Biochemist: This site on the HPr family phosphocarrier protein from Candidatus Avisuccinivibrio stercorigallinarum puts greasy leucine and methionine side chains near positively charged arginine and lysine. How does a 92-residue minibinder satisfy both?

The target sequence is: MQEFTFELSDPRGIHARPAGILSKFLSRFACDITIGAAEDDQVNAKHLLELMQLPLRQGDTLLMQFSGRDEVEAAEQTERFLSEHF

The starting binder is: NNAKGDPEIYGELEELLKMVYKAKEENDVELMKEIAKRLKKIAQKMDPKIKNFVLGALKEVEKELGVDDEDARDFKFIVLREITELLMKEVA

Structure prediction before any mutation:
């Protein structure tokens, strides 16, 4: 399993359009990908409606977890993607 | 949930799922509006938590109906598909 934390700098957090872009990007990976404010508060990051419900705002830290055959590549690419877009 | 186990509502959701894919393929904004309208109607039959979530998500789709870039088209398609699938699970 791979994991990292990321601090949101976007003043709107993960909202409508950006959530759609993120879920589409994550769907390219075979591994299970979860996201949330804490380890016990994770949702499926590939599921756009679950992303849209996250109560994350600017300055909040999110935790992402990756589990599957491509977890290392997925975590590396996703962390880079988040830093470029959020 | 007033729609649980209702074969007519489930059949309507199956038709709506086909319409979602057709609307994406044809980039048919008017069909997306019709899909959203029918999904709102079915959502009224759900428990309040599901109902309010679906209505909120459909409101976000409606904000994007006049936007025609690839990310906006994908957003609308994915949300409509996921709402339809969610409601199918709730009705089944």
């Amino acid at each position: 399993m791979q994991e990292f934390t990321f601090e949101l700098s976007d003043p709107r957090g993960i909202h409508a359009r950006p959530a759609g872009i993120l879920s589409k990007f994550l769907s390219r990976f075979a591994c299970d990908i979860t996201i949330g404010a804490a380890e016990d508060d994770q949702v499926n990051a590939k599921h756009l409606l679950e992303l849209m419900q996250l109560p994350l705002r600017q300055g909040d830290t999110l935790l992402m977890q990756f589990s599957g055959r491509d977890e290392v590549e997925a975590a590396e690419q996703t962390e880079r993607f988040l830093s470029e877009h959020f | 949930n007033n729609a649980k186990g209702d074969p007519e509502i489930y059949g309507e959701l199956e038709e709506l799922l086909k319409m979602v894919y057709k609307a994406k393929e044809e980039n048919d904004v008017e069909l997306m509006k019709e899909i959203a309208k029918r999904l709102k109607k079915i959502a009224q039959k759900m428990d309040p938590k599901i109902k309010n979530f679906v209505l909120g998500a459909l409101k976000e789709v409606e904000k994007e109906l006049g936007v025609d870039d690839e990310d906006a088209r994908d957003f609308k398609f994915i949300v409509l598909r996921e709402i339809t699938e969610l409601l199918m699970k709730e009705v089944a």

Structural biologist: Initially, the binder's helices 3 and 4 cover the target's L48, L49 and M52, while acidic side chains pair with the target's R17 and K24. All structures and binding effects here are computed and would need experimental confirmation.

Biochemist: Would you expect E64D+L86N to destabilise the complex?

Structural biologist: No, predicted stability stays about the same. In helix 3, the shorter D64 loses E64's packing against the target's R17 but keeps the salt bridge. In helix 4, N86 only grazes the target's L49, as L86 does.

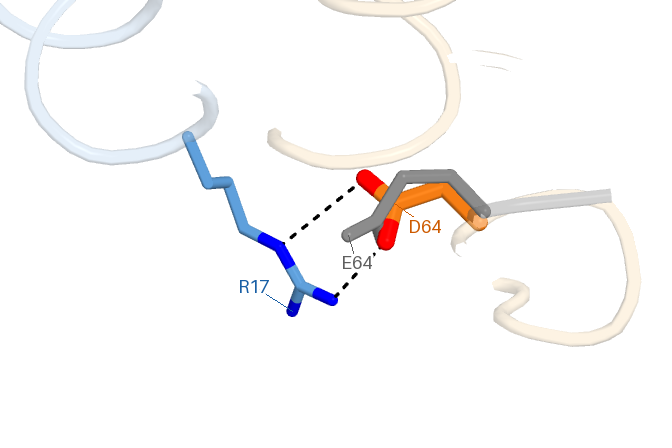
E64D beside the target's R17, with the old side chain gray, the new one orange and target residues blue. Throughout, dashed lines are the polar contacts of just the one model drawn; only those that persist from model to model count as bonds in the text.

Biochemist: Any binding penalty from E82Y+I83M?

Structural biologist: Yes, a penalty is predicted. In helix 4, E82 lies against the target's H47, L48 and L49 and hydrogen-bonds to the backbone of both leucines, while I83 touches L49. The variant has no reliable placement. Tyrosine may fit the carboxylate's niche poorly, but either substitution could be responsible.

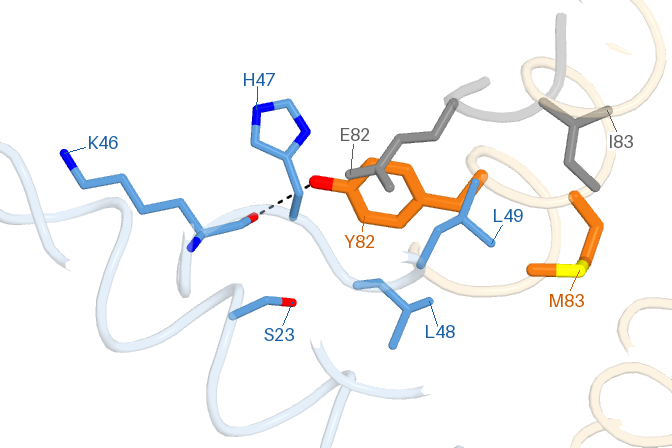
E82Y+I83M with the target's S23, K46, H47, L48 and L49.

Biochemist: Does F75L+I83W strengthen the binder's hold?

Structural biologist: No, predicted binding weakens. The F75 ring in helix 4 rests on the target's A16, R17, L48 and M52. Leucine might underfill that space, or tryptophan might crowd L49, but the new arrangement is too uncertain to tell.

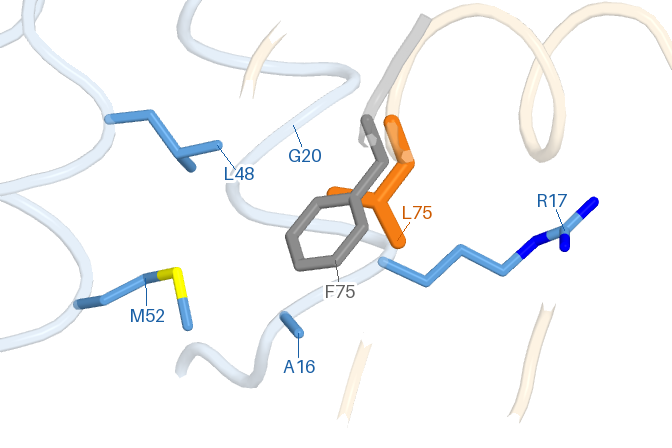
F75L with the target's A16, R17, G20, L48 and M52.

Biochemist: Would L86F destabilise the complex?

Structural biologist: No, stability likely stays the same. L86 just brushes the target's L49 and F86 makes no lasting contact, so little seems at stake in this pose.

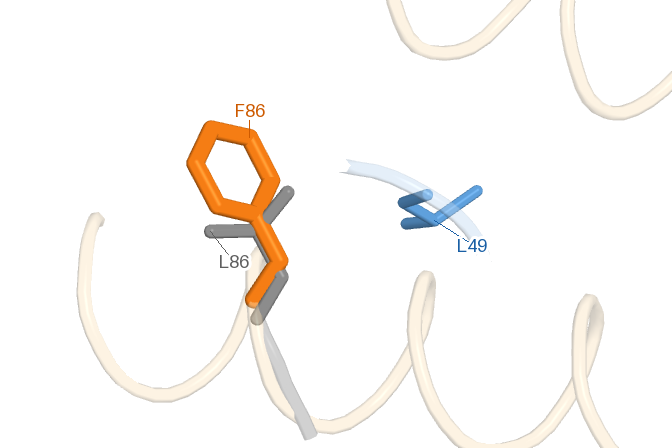
L86F near the target's L49.

Biochemist: Any penalty from A57G+E82S?

Structural biologist: None predicted, and no bonus either. G57 in helix 3 skims the target's L49 and M52, like alanine, and now Q53 too. S82 retains contact with L49 but loses the backbone hydrogen bonds. Meanwhile, the binder's F53 gains contact with the target's E50 and a backbone hydrogen bond to Q53, which may compensate.

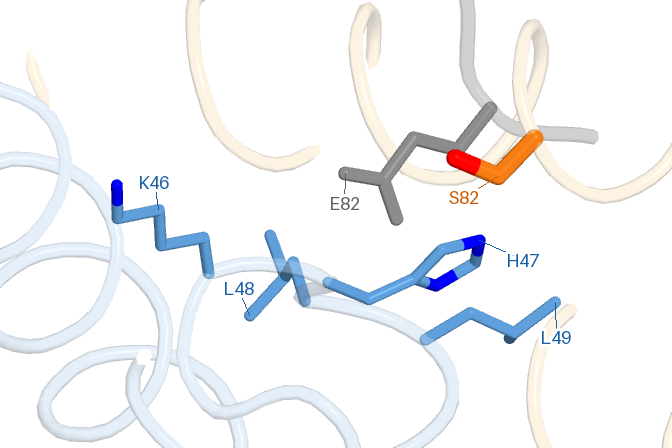
E82S with the target's K46, H47, L48 and L49.

Biochemist: Does G11K strengthen the hold?

Structural biologist: No, modelled binding stays roughly where it was. Position 11 is in helix 1, and neither residue engages the target.

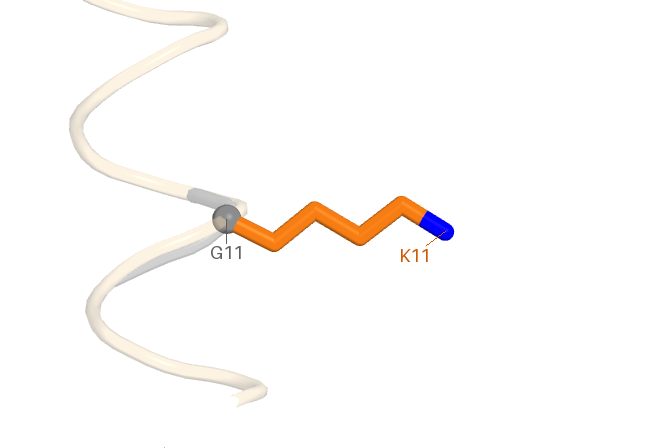
G11K, with the old binder laid onto the new pose and no target residue close enough to draw.

Biochemist: Do you expect E64W+D74E to destabilise the complex?

Structural biologist: Yes, the predicted loss is large. E64 forms a salt bridge with the target's R17, and D74 in helix 4 forms one with K24. Tryptophan removes a charge and adds bulk, while glutamate lengthens the other acid. I suspect the tryptophan, but there is no dependable pose to separate them.

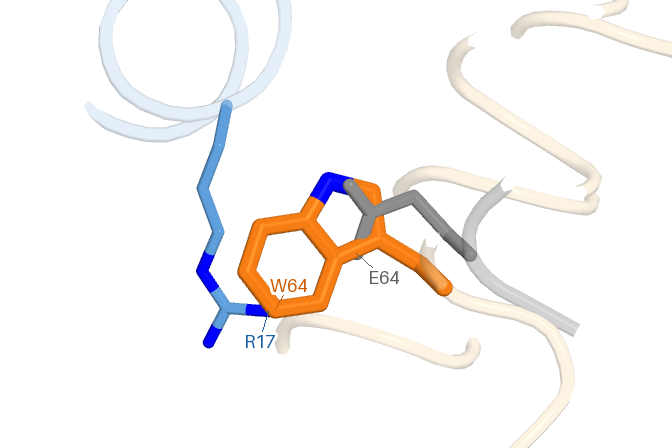
E64W beside the target's R17.

Biochemist: Is there a penalty for E70F+A72V+F75L+E82L?

Structural biologist: Yes, a heavy one is predicted. These helix 4 substitutions remove E70's salt bridge to the target's K24, enlarge A72 beside R17, shrink F75 and take away E82's hydrogen-bonding group. The binder no longer docks convincingly, and no single change can be blamed.

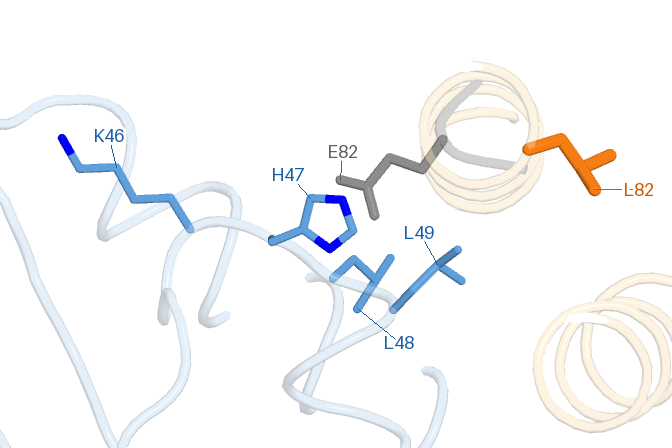
E82L with the target's K46, H47, L48 and L49, the variant laid onto the earlier design's pose.

Biochemist: Does F75Y strengthen binding?

Structural biologist: No, it is expected to weaken it. Only a hydroxyl is added, yet the placement becomes uncertain. The ring's seat among the target's A16, R17, L48 and M52 may offer that group neither room nor a partner.

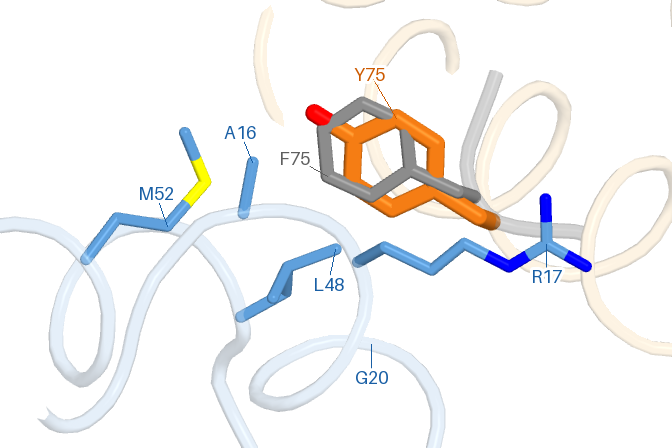
F75Y with the target's A16, R17, G20, L48 and M52.

Biochemist: Would E64D+E82K destabilise the complex?

Structural biologist: Yes, severely in the prediction, with no clear pose remaining. D64 keeps its bridge to the target's R17 in an earlier design, so suspicion falls on K82. Lysine cannot accept the backbone hydrogen bonds that E82 makes, and it brings positive charge near the target's K46.

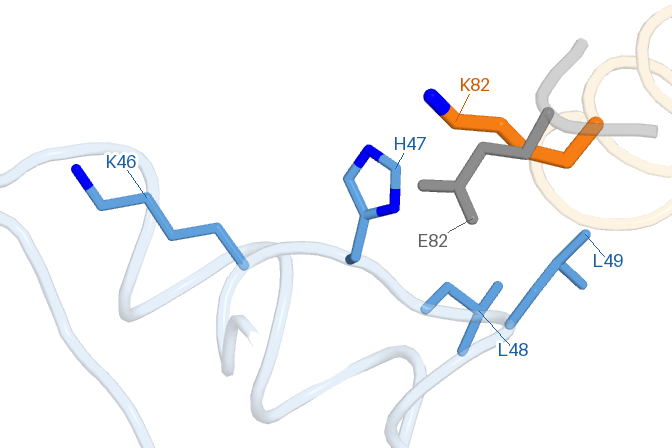
E82K with the target's K46, H47, L48 and L49.

Biochemist: Any penalty from F53H+D69Q+D71M+A72W?

Structural biologist: Yes, a large computed penalty. F53 in helix 3 leans on the target's L49 and Q53, loop residue D69 pairs with R17, D71 touches I21, and A72 sits against R17. Added polarity, lost charge or crowding could each matter, and the variant's contacts cannot be trusted.

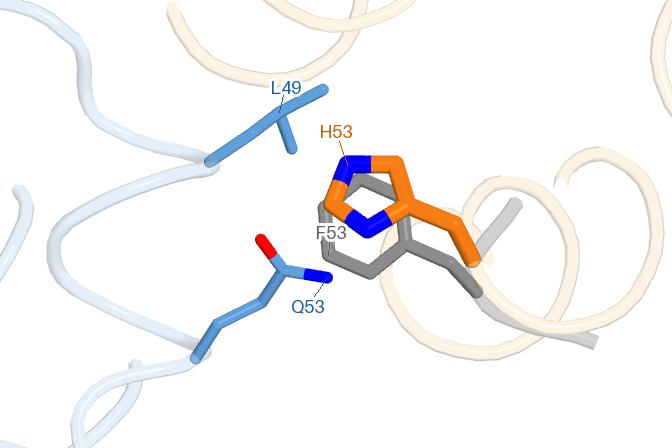
F53H with the target's L49 and Q53, the variant laid onto the earlier design's pose.

Biochemist: Does F75R tighten the hold?

Structural biologist: No, predicted binding gets much weaker, and the binder finds no convincing position. Arginine would put a charge against the target's nonpolar L48 and M52, right beside the positive R17. Together with F75Y, this suggests that the spot prefers a nonpolar side chain.

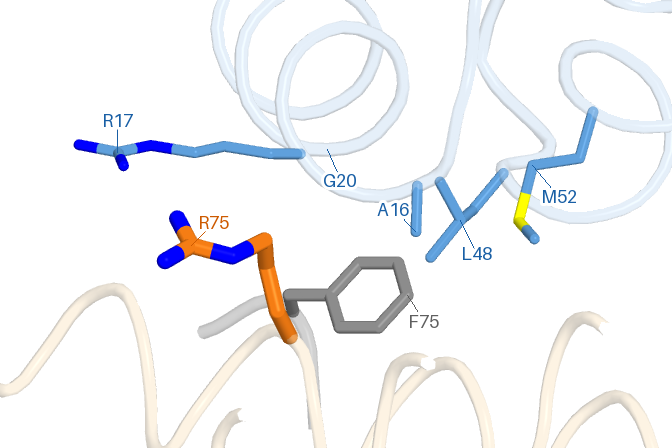
F75R with the target's A16, R17, G20, L48 and M52.

Biochemist: Would you expect E82R to destabilise the complex?

Structural biologist: Yes, it is likely destabilised, with an unresolved pose. Lost hydrogen bonds to the target's L48 and L49 may not be the whole reason, since the design with serine gets by without them. This niche seems to tolerate a small polar residue better than a long, positive one.

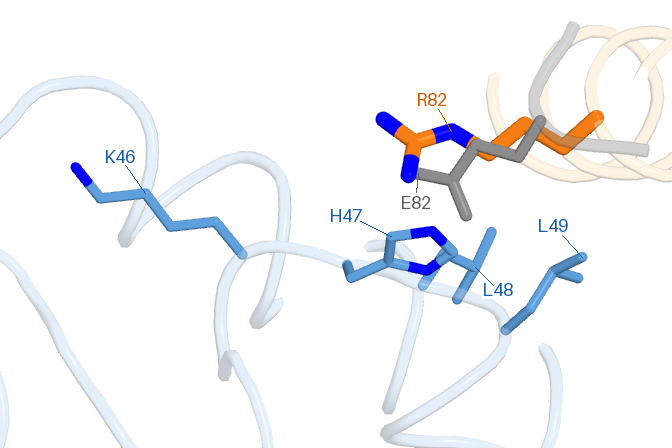
E82R with the target's K46, H47, L48 and L49.

Biochemist: Any cost to A57W+V79L?

Structural biologist: None is predicted, nor any gain. W57 turns light contact with the target's L49 and M52 into real packing, and L79 in helix 4 reaches L49 as well as L48. However, the binder's I83 loses L49, so the extra bulk may merely redistribute contact. The starting binder remains the best design so far.

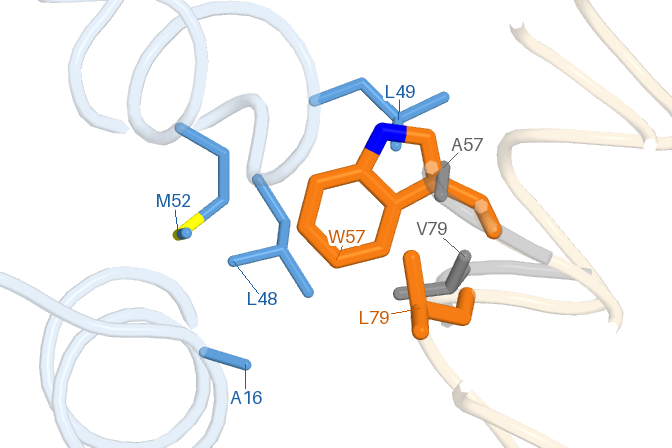
A57W+V79L with the target's A16, L48, L49 and M52.

Biochemist: Does F53L strengthen the hold?

Structural biologist: Yes, predicted binding strengthens, making this the best design so far. L53 meets the target's L49 and Q53 just as phenylalanine does. A smaller, flexible hydrophobe may settle there more easily, though the contacts alone do not explain the gain.

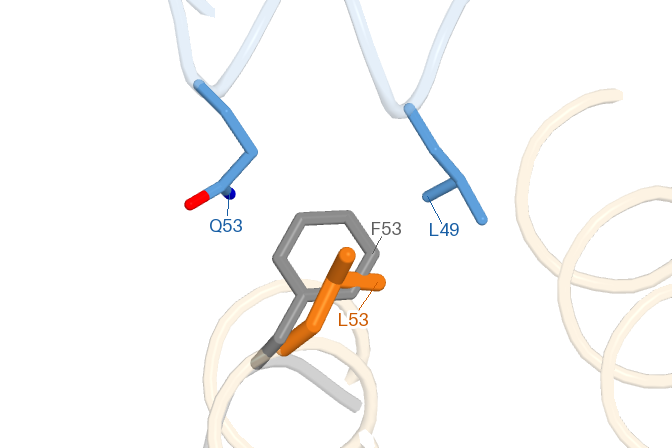
F53L with the target's L49 and Q53.

Biochemist: With L53 kept, would K37E+V79A destabilise the complex?

Structural biologist: No, it is likely stabilised, and both substitutions carry forward. Position 37 in helix 2 has no stable target contact before or after. A79 only brushes the target's L48, where valine sits firmly, and the binder's L53 loses L49. These contacts do not account for the improvement. Relieved crowding or a more negative binder might help, but neither is tested alone.

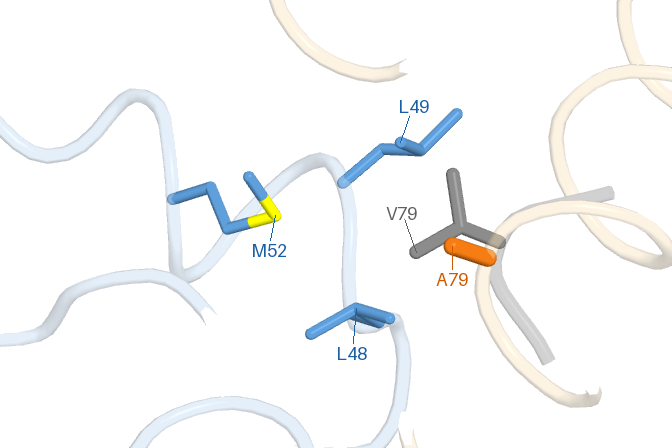
V79A with the target's L48, L49 and M52.

Biochemist: On that background, any penalty from D69P+D74T+K76R+L86F?

Structural biologist: None; the prediction is a bonus, and all four are kept. P69 gives up the salt bridge to the target's R17, and T74 trades the bridge to K24 for contact with S27. Position 76 in helix 4 still has no regular target partner, while F86 now rests on L49.

The pose also shifts. The binder's L53 gains L49 and M52, and A57 gains L48, while E60 leaves M52, E64 leaves R17 and D71 leaves I21. Better coverage of the hydrophobic patch may explain the gain, but no one substitution earns the credit, and L86F alone is neutral in the starting binder.

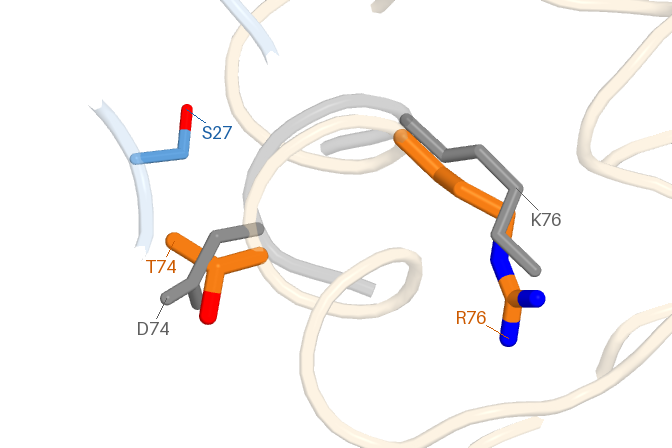
D74T+K76R with the target's S27, the old binder laid onto the new pose.

Biochemist: Which design is best overall?

Structural biologist: That last one, K37E+F53L+D69P+D74T+K76R+V79A+L86F, has a confidently modelled interface and is predicted to bind far better than the start.

Its sequence is: NNAKGDPEIYGELEELLKMVYKAKEENDVELMKEIAERLKKIAQKMDPKIKNLVLGALKEVEKELGVDPEDARTFRFIALREITEFLMKEVA

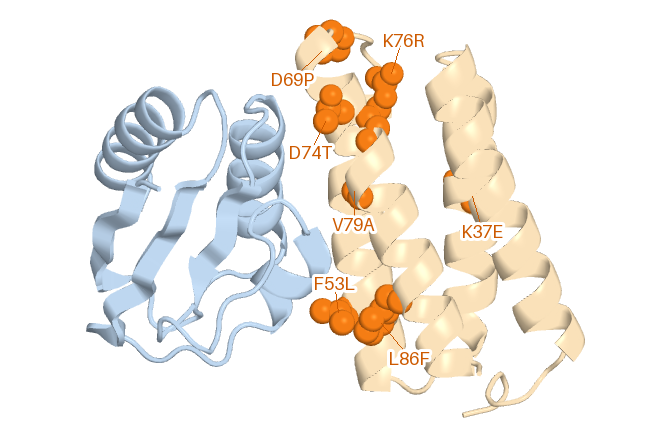
The final complex, with the target pale blue, the binder pale orange and side chains that differ from the start as orange spheres.

Biochemist: So what does this target want from a binder?

Structural biologist: The predictions favor nonpolar cover for the target's L48, L49 and M52, supplied by the binder's L53, A57, I83 and F86, with I78 against the target's K46. Extra bulk is not automatically useful: leucine beats phenylalanine at 53, and the best design has alanine at 79.

They also favor acids facing the target's R17 and K24, though the partners can change. In the final pose, the binder's E60 pairs with R17 and E64 with K24. E82 hydrogen-bonds to the target backbone at L48, L49 and E50. Like charges remain close in two places, binder K63 by target R17 and binder E82 by target E50.

Finally, they favor keeping F75, which now lies on the target's S23 and K24. Judging from the starting pose, avoid tyrosine or arginine at 75 and positive charge at 82, and be wary of bulky replacements for the acids at 64 and 82.